The target is a bacterial GIY-YIG domain-containing protein: MNKRGFVYILTNQNQTVLYIGVTSNLKQRIYQHKNMLVEGFSKKYRTHKLVYYEIAENIESAILREKQLKRWHKDWKVNLIKQSNPDLDDLYDSL

The starting antibody Fv, numbered sequentially along each chain: VH: QVQLQESGPGLVKPSETLSLTCTVSGFSISGYLLHWVRQAPGKGLEWLGVIYMDGYTIYNTPFTSRLTISVDTSKNQFSLKLSSVTAADTAVYYCARAGGGGLDHWGQGTLVTVSS VL: EIVLTQSPDFQSVTPKEKVTITCRASQSVLKYLHWYQQKPDQSPKLLIKHASTLESGIPSRFSGSGSGTDFTLTINSLEAEDAATYYCQQSIITPLTFGQGTKLEIK

Backbone model:
Amino acid sequence: MNKRGFVYILTNQNQTVLYIGVTSNLKQRIYQHKNMLVEGFSKKYRTHKLVYYEIAENIESAILREKQLKRWHKDWKVNLIKQSNPDLDDLYDSL
Amino acid sequence: QVQLQESGPGLVKPSETLSLTCTVSGFSISGYLLHWVRQAPGKGLEWLGVIYMDGYTIYNTPFTSRLTISVDTSKNQFSLKLSSVTAADTAVYYCARAGGGGLDHWGQGTLVTVSS
Amino acid sequence: EIVLTQSPDFQSVTPKEKVTITCRASQSVLKYLHWYQQKPDQSPKLLIKHASTLESGIPSRFSGSGSGTDFTLTINSLEAEDAATYYCQQSIITPLTFGQGTKLEIK
């Protein structure tokens, strides 16, 4: 039994900070971020706006992809996001 | 001038592998999201998959076990292999480039017929 | 998976008429909906991106509107060359999906 995995990127309201995470339940996890229920960096910098995500076959693949993306320079991540979401709209309402 | 062009055999036998190449010019293949889309005769457009700038691929769900998209940056080409084909895979196959989410440049398309 | 439903499937139209084609998404795609024109034996051509932004070189008689789940492509004064099949497509999430198409023919 394989659950799909999600790799996602959050930004803060001013779009100056990026957070990369992984989950098996995207809608629930972003809800938790938005309600300050996730300790650490995302809570500290208020990165609650979902600007990008990818669906992976399973959580293990999502974790590997997360590690790949975390090694990227910020401007490479911004370029990736803008390929699908050029205006950095919050994708949460489309989930 | 941005151009994409599909090439490959137009006739494939059932159970064999359909193999196509998209040759691109006017841009660097490693800088863009590149897609394959197909259209069965008289039918609508069906998205097959995408290859990302770093070589990561996502395939449409029905094709995950049969589809491989790959890139050869030295030749400015990306390719599609679809294994175990049946008559249902008869279609025009397009390669396309994404720009801001829309597919702004398409190849001319190549018809692949699956027949004995 | 986001399903896009176009209306109508087919329309026979008179030149110079205003033509409206709709696309409804099964869930919000925000503004990330695009329109294509496909003439017989040709590849699709991007007309409008992001719901309402006209692509370079596309005649101004074409326009798009909408956001969220409901979108419209309008041809203000139909020309004979506009006889084609029109598709909407969303890019908010993979798999990318297309509407079933709307075929316009000249009366």

Every structure and binding effect here comes from computation rather than measurement.

## Design 1: Light 27

Problem: What does asparagine in place of light Gln27, in CDR-L1, do?

Solution: It is predicted to be tolerated, without benefit, so the parent, the best design so far, stays. Glutamine hydrogen-bonds to the backbone of target Ser94, which the shorter asparagine hardly reaches. A new backbone hydrogen bond between heavy Gly31 and target Gln83 may compensate.

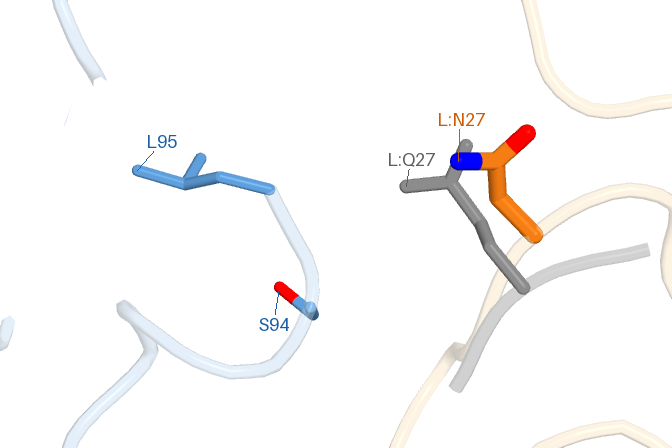
Asparagine (orange) in place of light Gln27 (gray), with target Ser94 and Leu95 (blue). Each close-up shows one of several predicted models, with close polar atoms joined by dashes; the discussion ignores those that don't recur across predictions.

## Design 2: Light 31, 32 and 50

Problem: What about arginine in place of both light Lys31 and Tyr32, with phenylalanine in place of light His50?

Solution: The modelled interface deteriorates. In the parent, all three hold one target loop: light Lys31 forms a salt bridge with its Asp87, light Tyr32 hydrogen-bonds to its Asn85 and Asp89, and light His50 rests on its Pro86. The variant cannot be placed reliably, so its contacts are unknown.

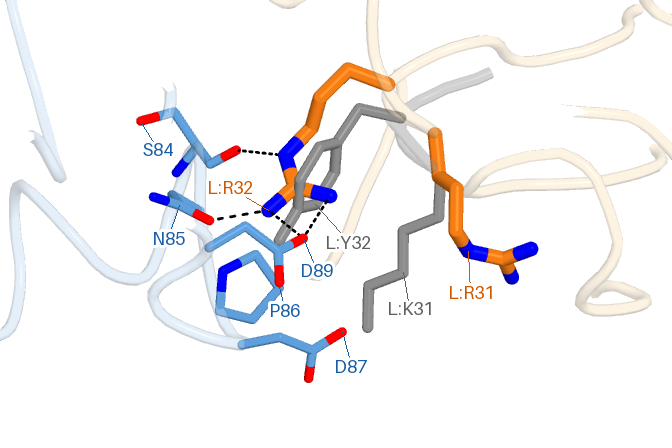
Arginines in place of light Lys31 and Tyr32, with target Asn85, Asp87 and Asp89.

## Design 3: Heavy 52 and 56, light 30

Problem: How do leucine in place of heavy Tyr52, arginine in place of heavy Tyr56 and isoleucine in place of light Leu30 fare?

Solution: They are predicted to be severely damaging. The original residues lie against target Leu80, Arg65 and Leu91, respectively. Several packing contacts may be disturbed, but no dependable pose shows which.

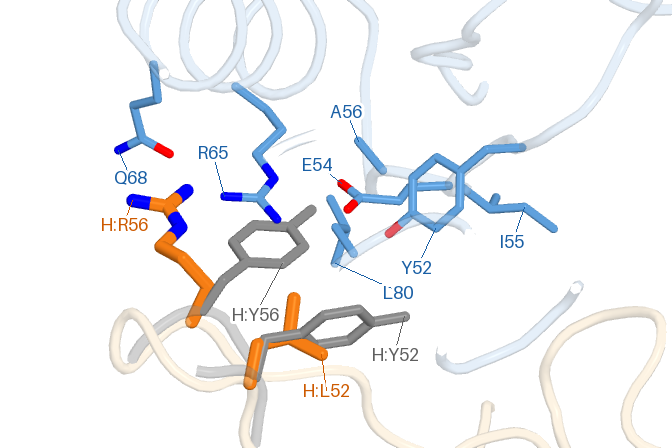
Heavy Leu52 and Arg56 overlaid on the parent's pose, with target Arg65 and Leu80.

## Design 4: Light 50

Problem: Does arginine in place of light His50, in CDR-L2, matter?

Solution: The modelled interface holds about level, and the parent is retained. Either side chain leans on target Pro86, suggesting that this contact needs no ring. The heavy chain gains contacts with target Gln83 and Glu54, without evident benefit.

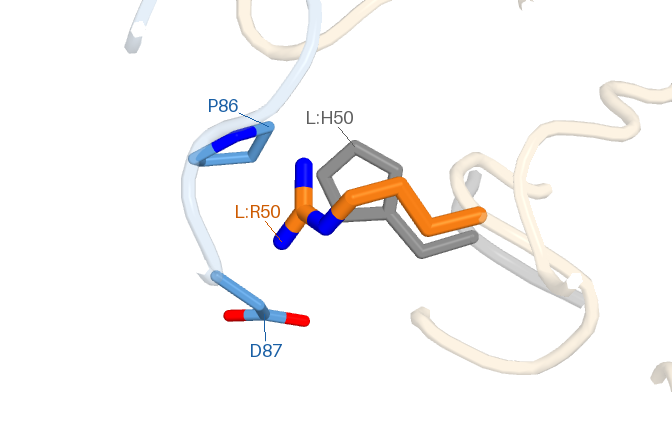
Arginine in place of light His50, with target Pro86 and Asp87.

## Design 5: Light 27, 32 and 93

Problem: What follows from histidine in place of light Gln27, arginine in place of light Tyr32 and valine in place of light Ile93?

Solution: The combination is predicted to be damaging, and its pose is uncertain. In the parent, light Ile93 covers target Tyr53 and Ile55, which the smaller valine may do less well. Design 2 also replaces light Tyr32 with arginine, making that substitution a suspect, though neither design isolates it.

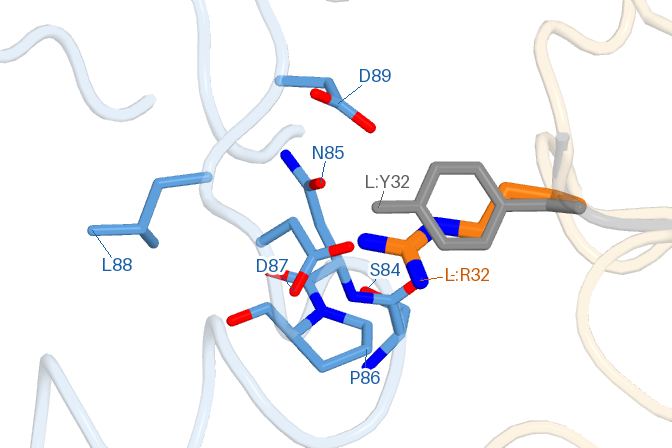
Light Arg32 overlaid on the parent's pose, with target Ser84 through Asp89.

## Design 6: Heavy 52, light 91 and 92

Problem: Consider tryptophan in place of heavy Tyr52, threonine in place of light Ser91 and tyrosine in place of light Ile92. What happens?

Solution: The modelled interface deteriorates sharply. The parent's heavy Tyr52 meets target Leu80, light Ser91 grazes target Ser84, and light Ile92 meets target Leu91. Every replacement is larger, so crowding is plausible, but there is no trustworthy pose to confirm it.

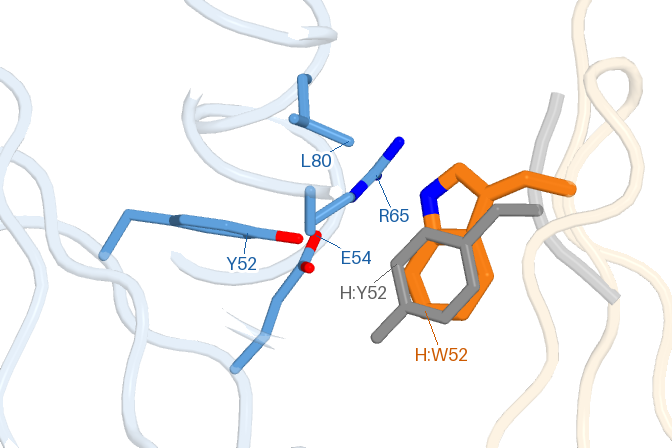
Heavy Trp52 overlaid on the parent's pose, with target Glu54, Arg65 and Leu80.

## Design 7: Light 27 and 30

Problem: What comes of tryptophan in place of light Gln27 and asparagine in place of light Leu30?

Solution: The pair is predicted to be very damaging, and the binding geometry is unresolved. Polar asparagine probably suits target Leu91 less than leucine does, while bulky tryptophan may forfeit the hydrogen bond to target Ser94. Either could be responsible.

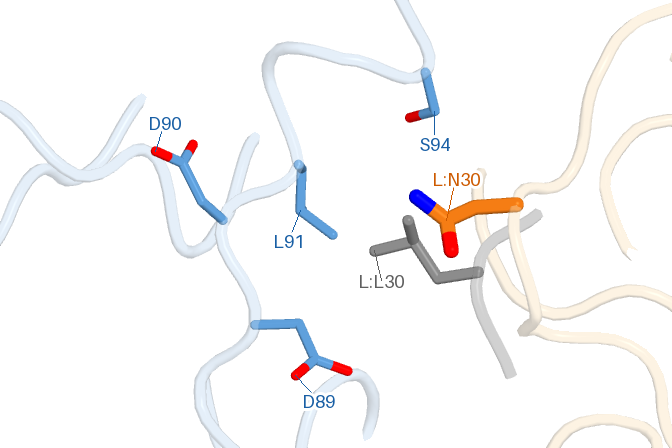
Asparagine in place of light Leu30, with target Leu91 and Ser94.

## Design 8: Heavy 52 and 56, light 27

Problem: What do you expect from isoleucine in place of heavy Tyr52, alanine in place of heavy Tyr56 and serine in place of light Gln27?

Solution: The modelled interface deteriorates greatly, with no reliable pose. CDR-H2 loses the rings lying against target Leu80 and Arg65. Since shortening light Gln27 is tolerated in design 1, these losses seem the likelier cause.

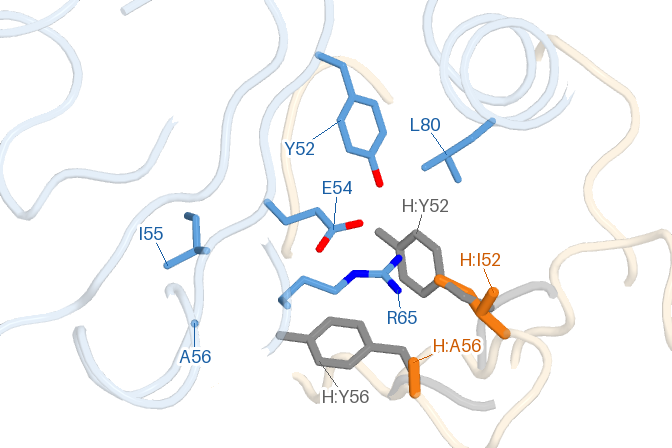
Heavy Ile52 and Ala56 overlaid on the parent's pose, with target Arg65 and Leu80.

## Design 9: Heavy 56

Problem: What does arginine in place of heavy Tyr56 do alone?

Solution: It is predicted to be damaging. Tyrosine lies against target Arg65, and aromatic rings make good partners for arginine. A second positive charge may instead repel it, although the variant's placement is too uncertain to show this.

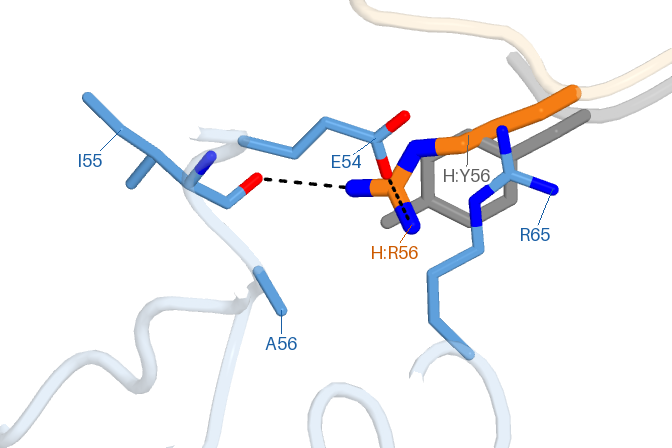
Arginine in place of heavy Tyr56, with target Glu54 and Arg65.

## Design 10: Light 32

Problem: How does proline in place of light Tyr32 fare?

Solution: The modelled interface deteriorates badly, and no clear pose emerges. Proline lacks the aromatic ring and hydroxyl that engage target Asn85, Pro86 and Asp89. It also restricts the backbone, possibly reshaping CDR-L1. The starting design is still the parent.

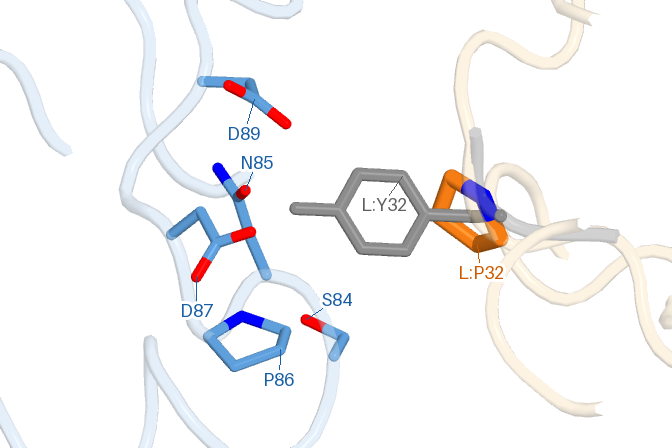
Light Pro32 overlaid on the parent's pose, with target Asn85, Pro86 and Asp89.

## Design 11: Heavy 31 and 58

Problem: What about lysine in place of both heavy Gly31 and Ile58?

Solution: The modelled interface improves, and this becomes the parent. Heavy Lys31, in CDR-H1, makes a backbone hydrogen bond with target Gln83, where glycine has no lasting contact. Heavy Lys58, in CDR-H2, hydrogen-bonds to the backbone of target Ile55, something isoleucine's side chain cannot do. Either bond may contribute. Meanwhile light Leu30 gains contact with target Asp93, and light Tyr32 leaves target Pro86.

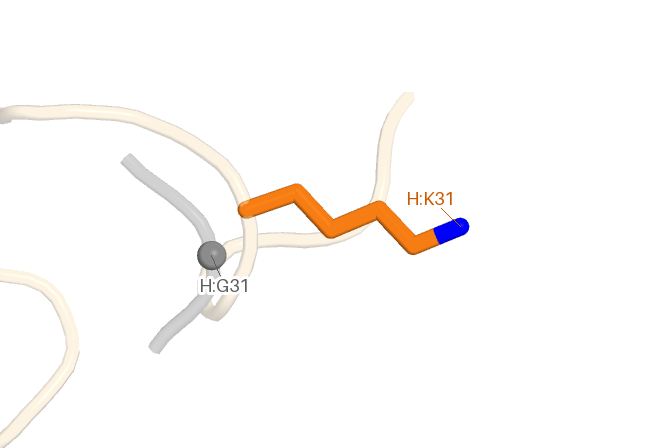
Lysine in place of heavy Gly31, with no target residue near enough to draw.

## Design 12: Light 32

Problem: What happens with phenylalanine in place of light Tyr32?

Solution: It is predicted to be advantageous and is carried forward. Removing the hydroxyl costs the hydrogen bonds to target Asn85 and Asp89, but the ring stays against Asn85 and now meets target Leu91 instead of Asp89. Perhaps those bonds scarcely repay the cost of shedding water, and nonpolar packing is worth more.

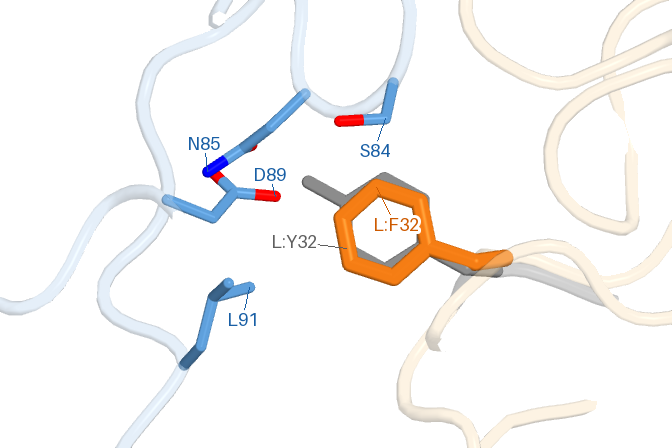
Phenylalanine in place of light Tyr32, with target Asn85, Asp89 and Leu91.

## Design 13: Heavy 52

Problem: How does glutamate in place of heavy Tyr52 compare?

Solution: The modelled interface deteriorates. Glutamate still touches target Leu80 and forms a salt bridge with target Arg65, but sits near the similarly charged target Glu54. Heavy Asp54 loses its own bridge to Arg65, and heavy Lys58 and Gly100 lose hydrogen bonds to the target backbone. Repulsion and these losses apparently outweigh the gains.

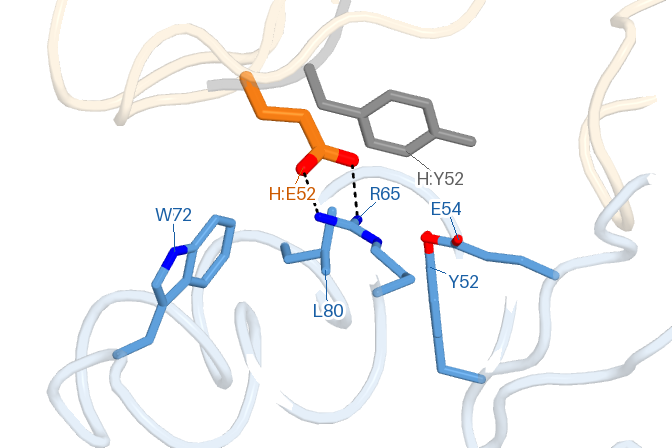
Glutamate in place of heavy Tyr52, with target Glu54, Arg65, Trp72 and Leu80.

## Design 14: Light 32

Problem: And serine in place of light Phe32?

Solution: This is predicted to be highly damaging. Serine hydrogen-bonds to the backbone of target Ser84 but gives up the packing against target Asn85 and Leu91. Heavy Gly100 also loses its bond to target Gln83. A small polar group seems a poor exchange for the ring's broad surface.

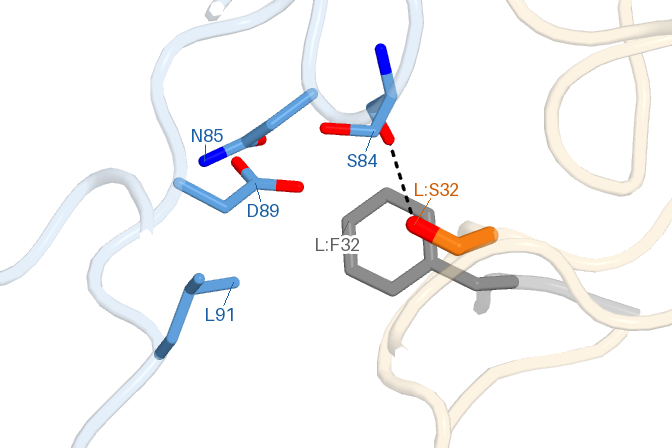
Serine in place of light Phe32, with target Ser84, Asn85 and Leu91.

## Design 15: Heavy 52 and 100

Problem: What results from serine in place of heavy Tyr52 and leucine in place of heavy Gly100?

Solution: The modelled interface deteriorates steeply, leaving the pose in doubt. Serine removes the ring beside target Leu80. Heavy Gly100, in CDR-H3, bonds backbone to backbone with target Gln83, a close approach that leucine might obstruct. The two effects cannot be separated.

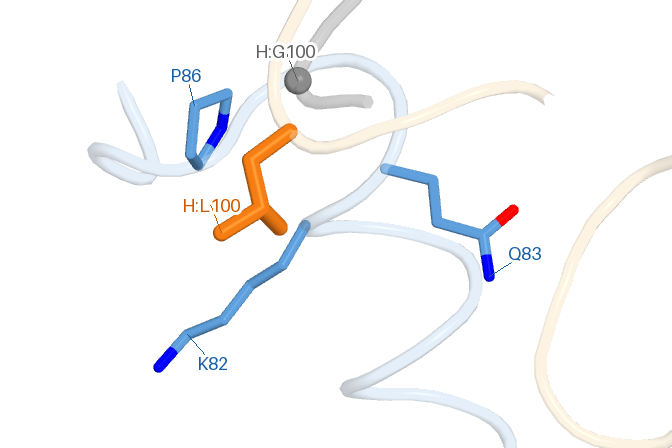
Leucine in place of heavy Gly100, with target Lys82, Gln83 and Pro86.

## Design 16: Light 30 and 32

Problem: Where do glycine in place of light Leu30 and histidine in place of light Phe32 lead?

Solution: Together they are predicted to be damaging. Glycine loses target Leu91 and only brushes target Ser94, while histidine keeps Leu91 but loses target Asn85. The salt bridge from light Lys31 to target Asp87 also disappears, as does heavy Gly100's backbone bond. Thinner packing along CDR-L1 probably contributes.

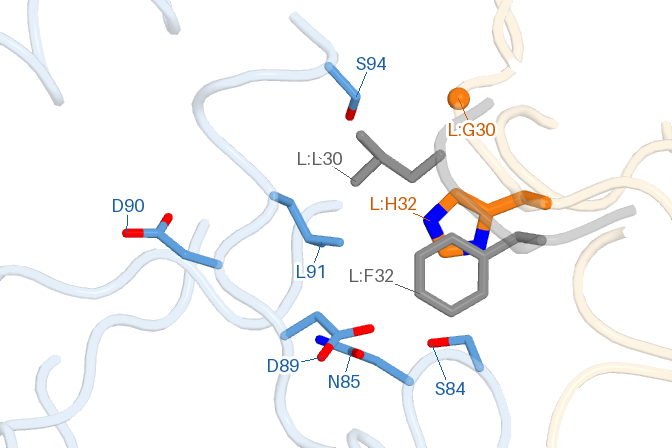
Light Gly30 and His32 in place of Leu30 and Phe32, with target Asn85, Leu91 and Ser94.

## Design 17: Heavy 53 and 98, light 95

Problem: What about leucine in place of heavy Met53, isoleucine in place of heavy Ala98 and histidine in place of light Pro95?

Solution: The modelled interface improves, and all three are kept. Their own contacts do not explain why: leucine meets target Trp72 and Leu80 as methionine does, heavy 98 still only skims target Gln83, and light 95 has no lasting contact. Elsewhere, heavy Leu33 shifts its packing from target Gln83 to Leu80 and gains a backbone hydrogen bond with Gln83.

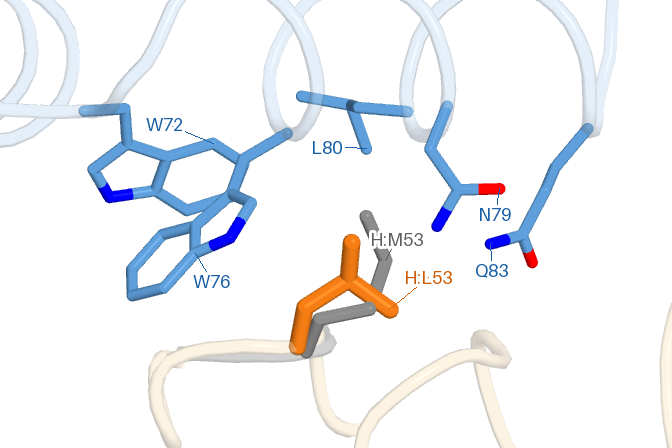
Leucine in place of heavy Met53, with target Trp72, Trp76 and Leu80.

## Design 18: Light 94

Problem: What does asparagine in place of light Thr94, in CDR-L3, do?

Solution: The substitution is predicted to be advantageous and joins the parent. Threonine scarcely reaches target Tyr52, on a strand, whereas asparagine hydrogen-bonds to it. The amide's longer reach probably closes the gap.

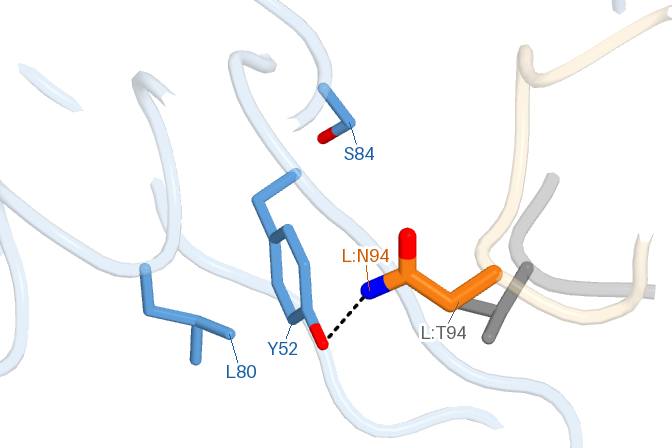
Asparagine in place of light Thr94, with target Tyr52, Leu80 and Ser84.

## What the predictions favor

Design 18 is the best overall, with a modelled interface far better than the starting one. It carries heavy Lys31, Leu53, Lys58 and Ile98, and light Phe32, Asn94 and His95.

Its sequence: VH: QVQLQESGPGLVKPSETLSLTCTVSGFSISKYLLHWVRQAPGKGLEWLGVIYLDGYTKYNTPFTSRLTISVDTSKNQFSLKLSSVTAADTAVYYCARIGGGGLDHWGQGTLVTVSS VL: EIVLTQSPDFQSVTPKEKVTITCRASQSVLKFLHWYQQKPDQSPKLLIKHASTLESGIPSRFSGSGSGTDFTLTINSLEAEDAATYYCQQSIINHLTFGQGTKLEIK

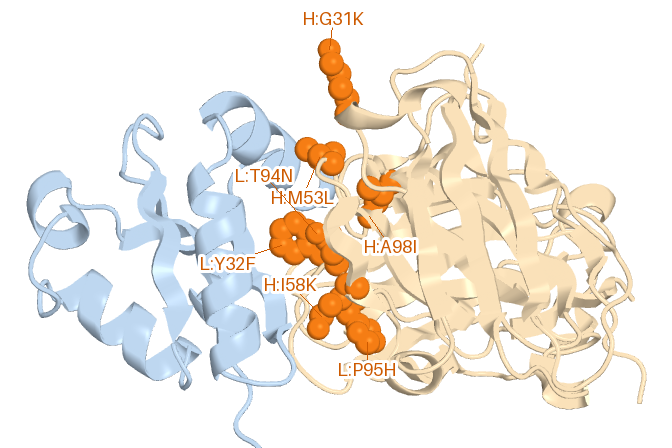
The final complex, with the target pale blue, the binder pale orange and side chains that differ from the start as orange spheres.

On the heavy chain, the predictions favor tyrosines at 52 and 56, against target Leu80 and Arg65, an aspartate at 54 to pair with that arginine, and nonpolar side chains at 33 and 53 for target Leu80 and Trp72. Target Gln83, on a helix, is held through backbone hydrogen bonds by heavy Lys31, Leu33, Gly100 and Gly101, which argues for keeping those glycines. A long hydrogen-bond donor at heavy 58 reaches the backbone of target Ile55.

On the light chain, they favor leucine at 30 and phenylalanine at 32 around target Leu91, a positive charge at 31 for target Asp87 and Asp89, nonpolar packing from 93 onto target Tyr53, and an amide at 94 for target Tyr52. Light 27 and 50 allow some variation.

The predictions disfavor arginine at heavy 56, an acid at heavy 52, and serine or proline at light 32. Where an aromatic ring is traded for a new salt bridge or hydrogen bond, the modelled interface ends up worse.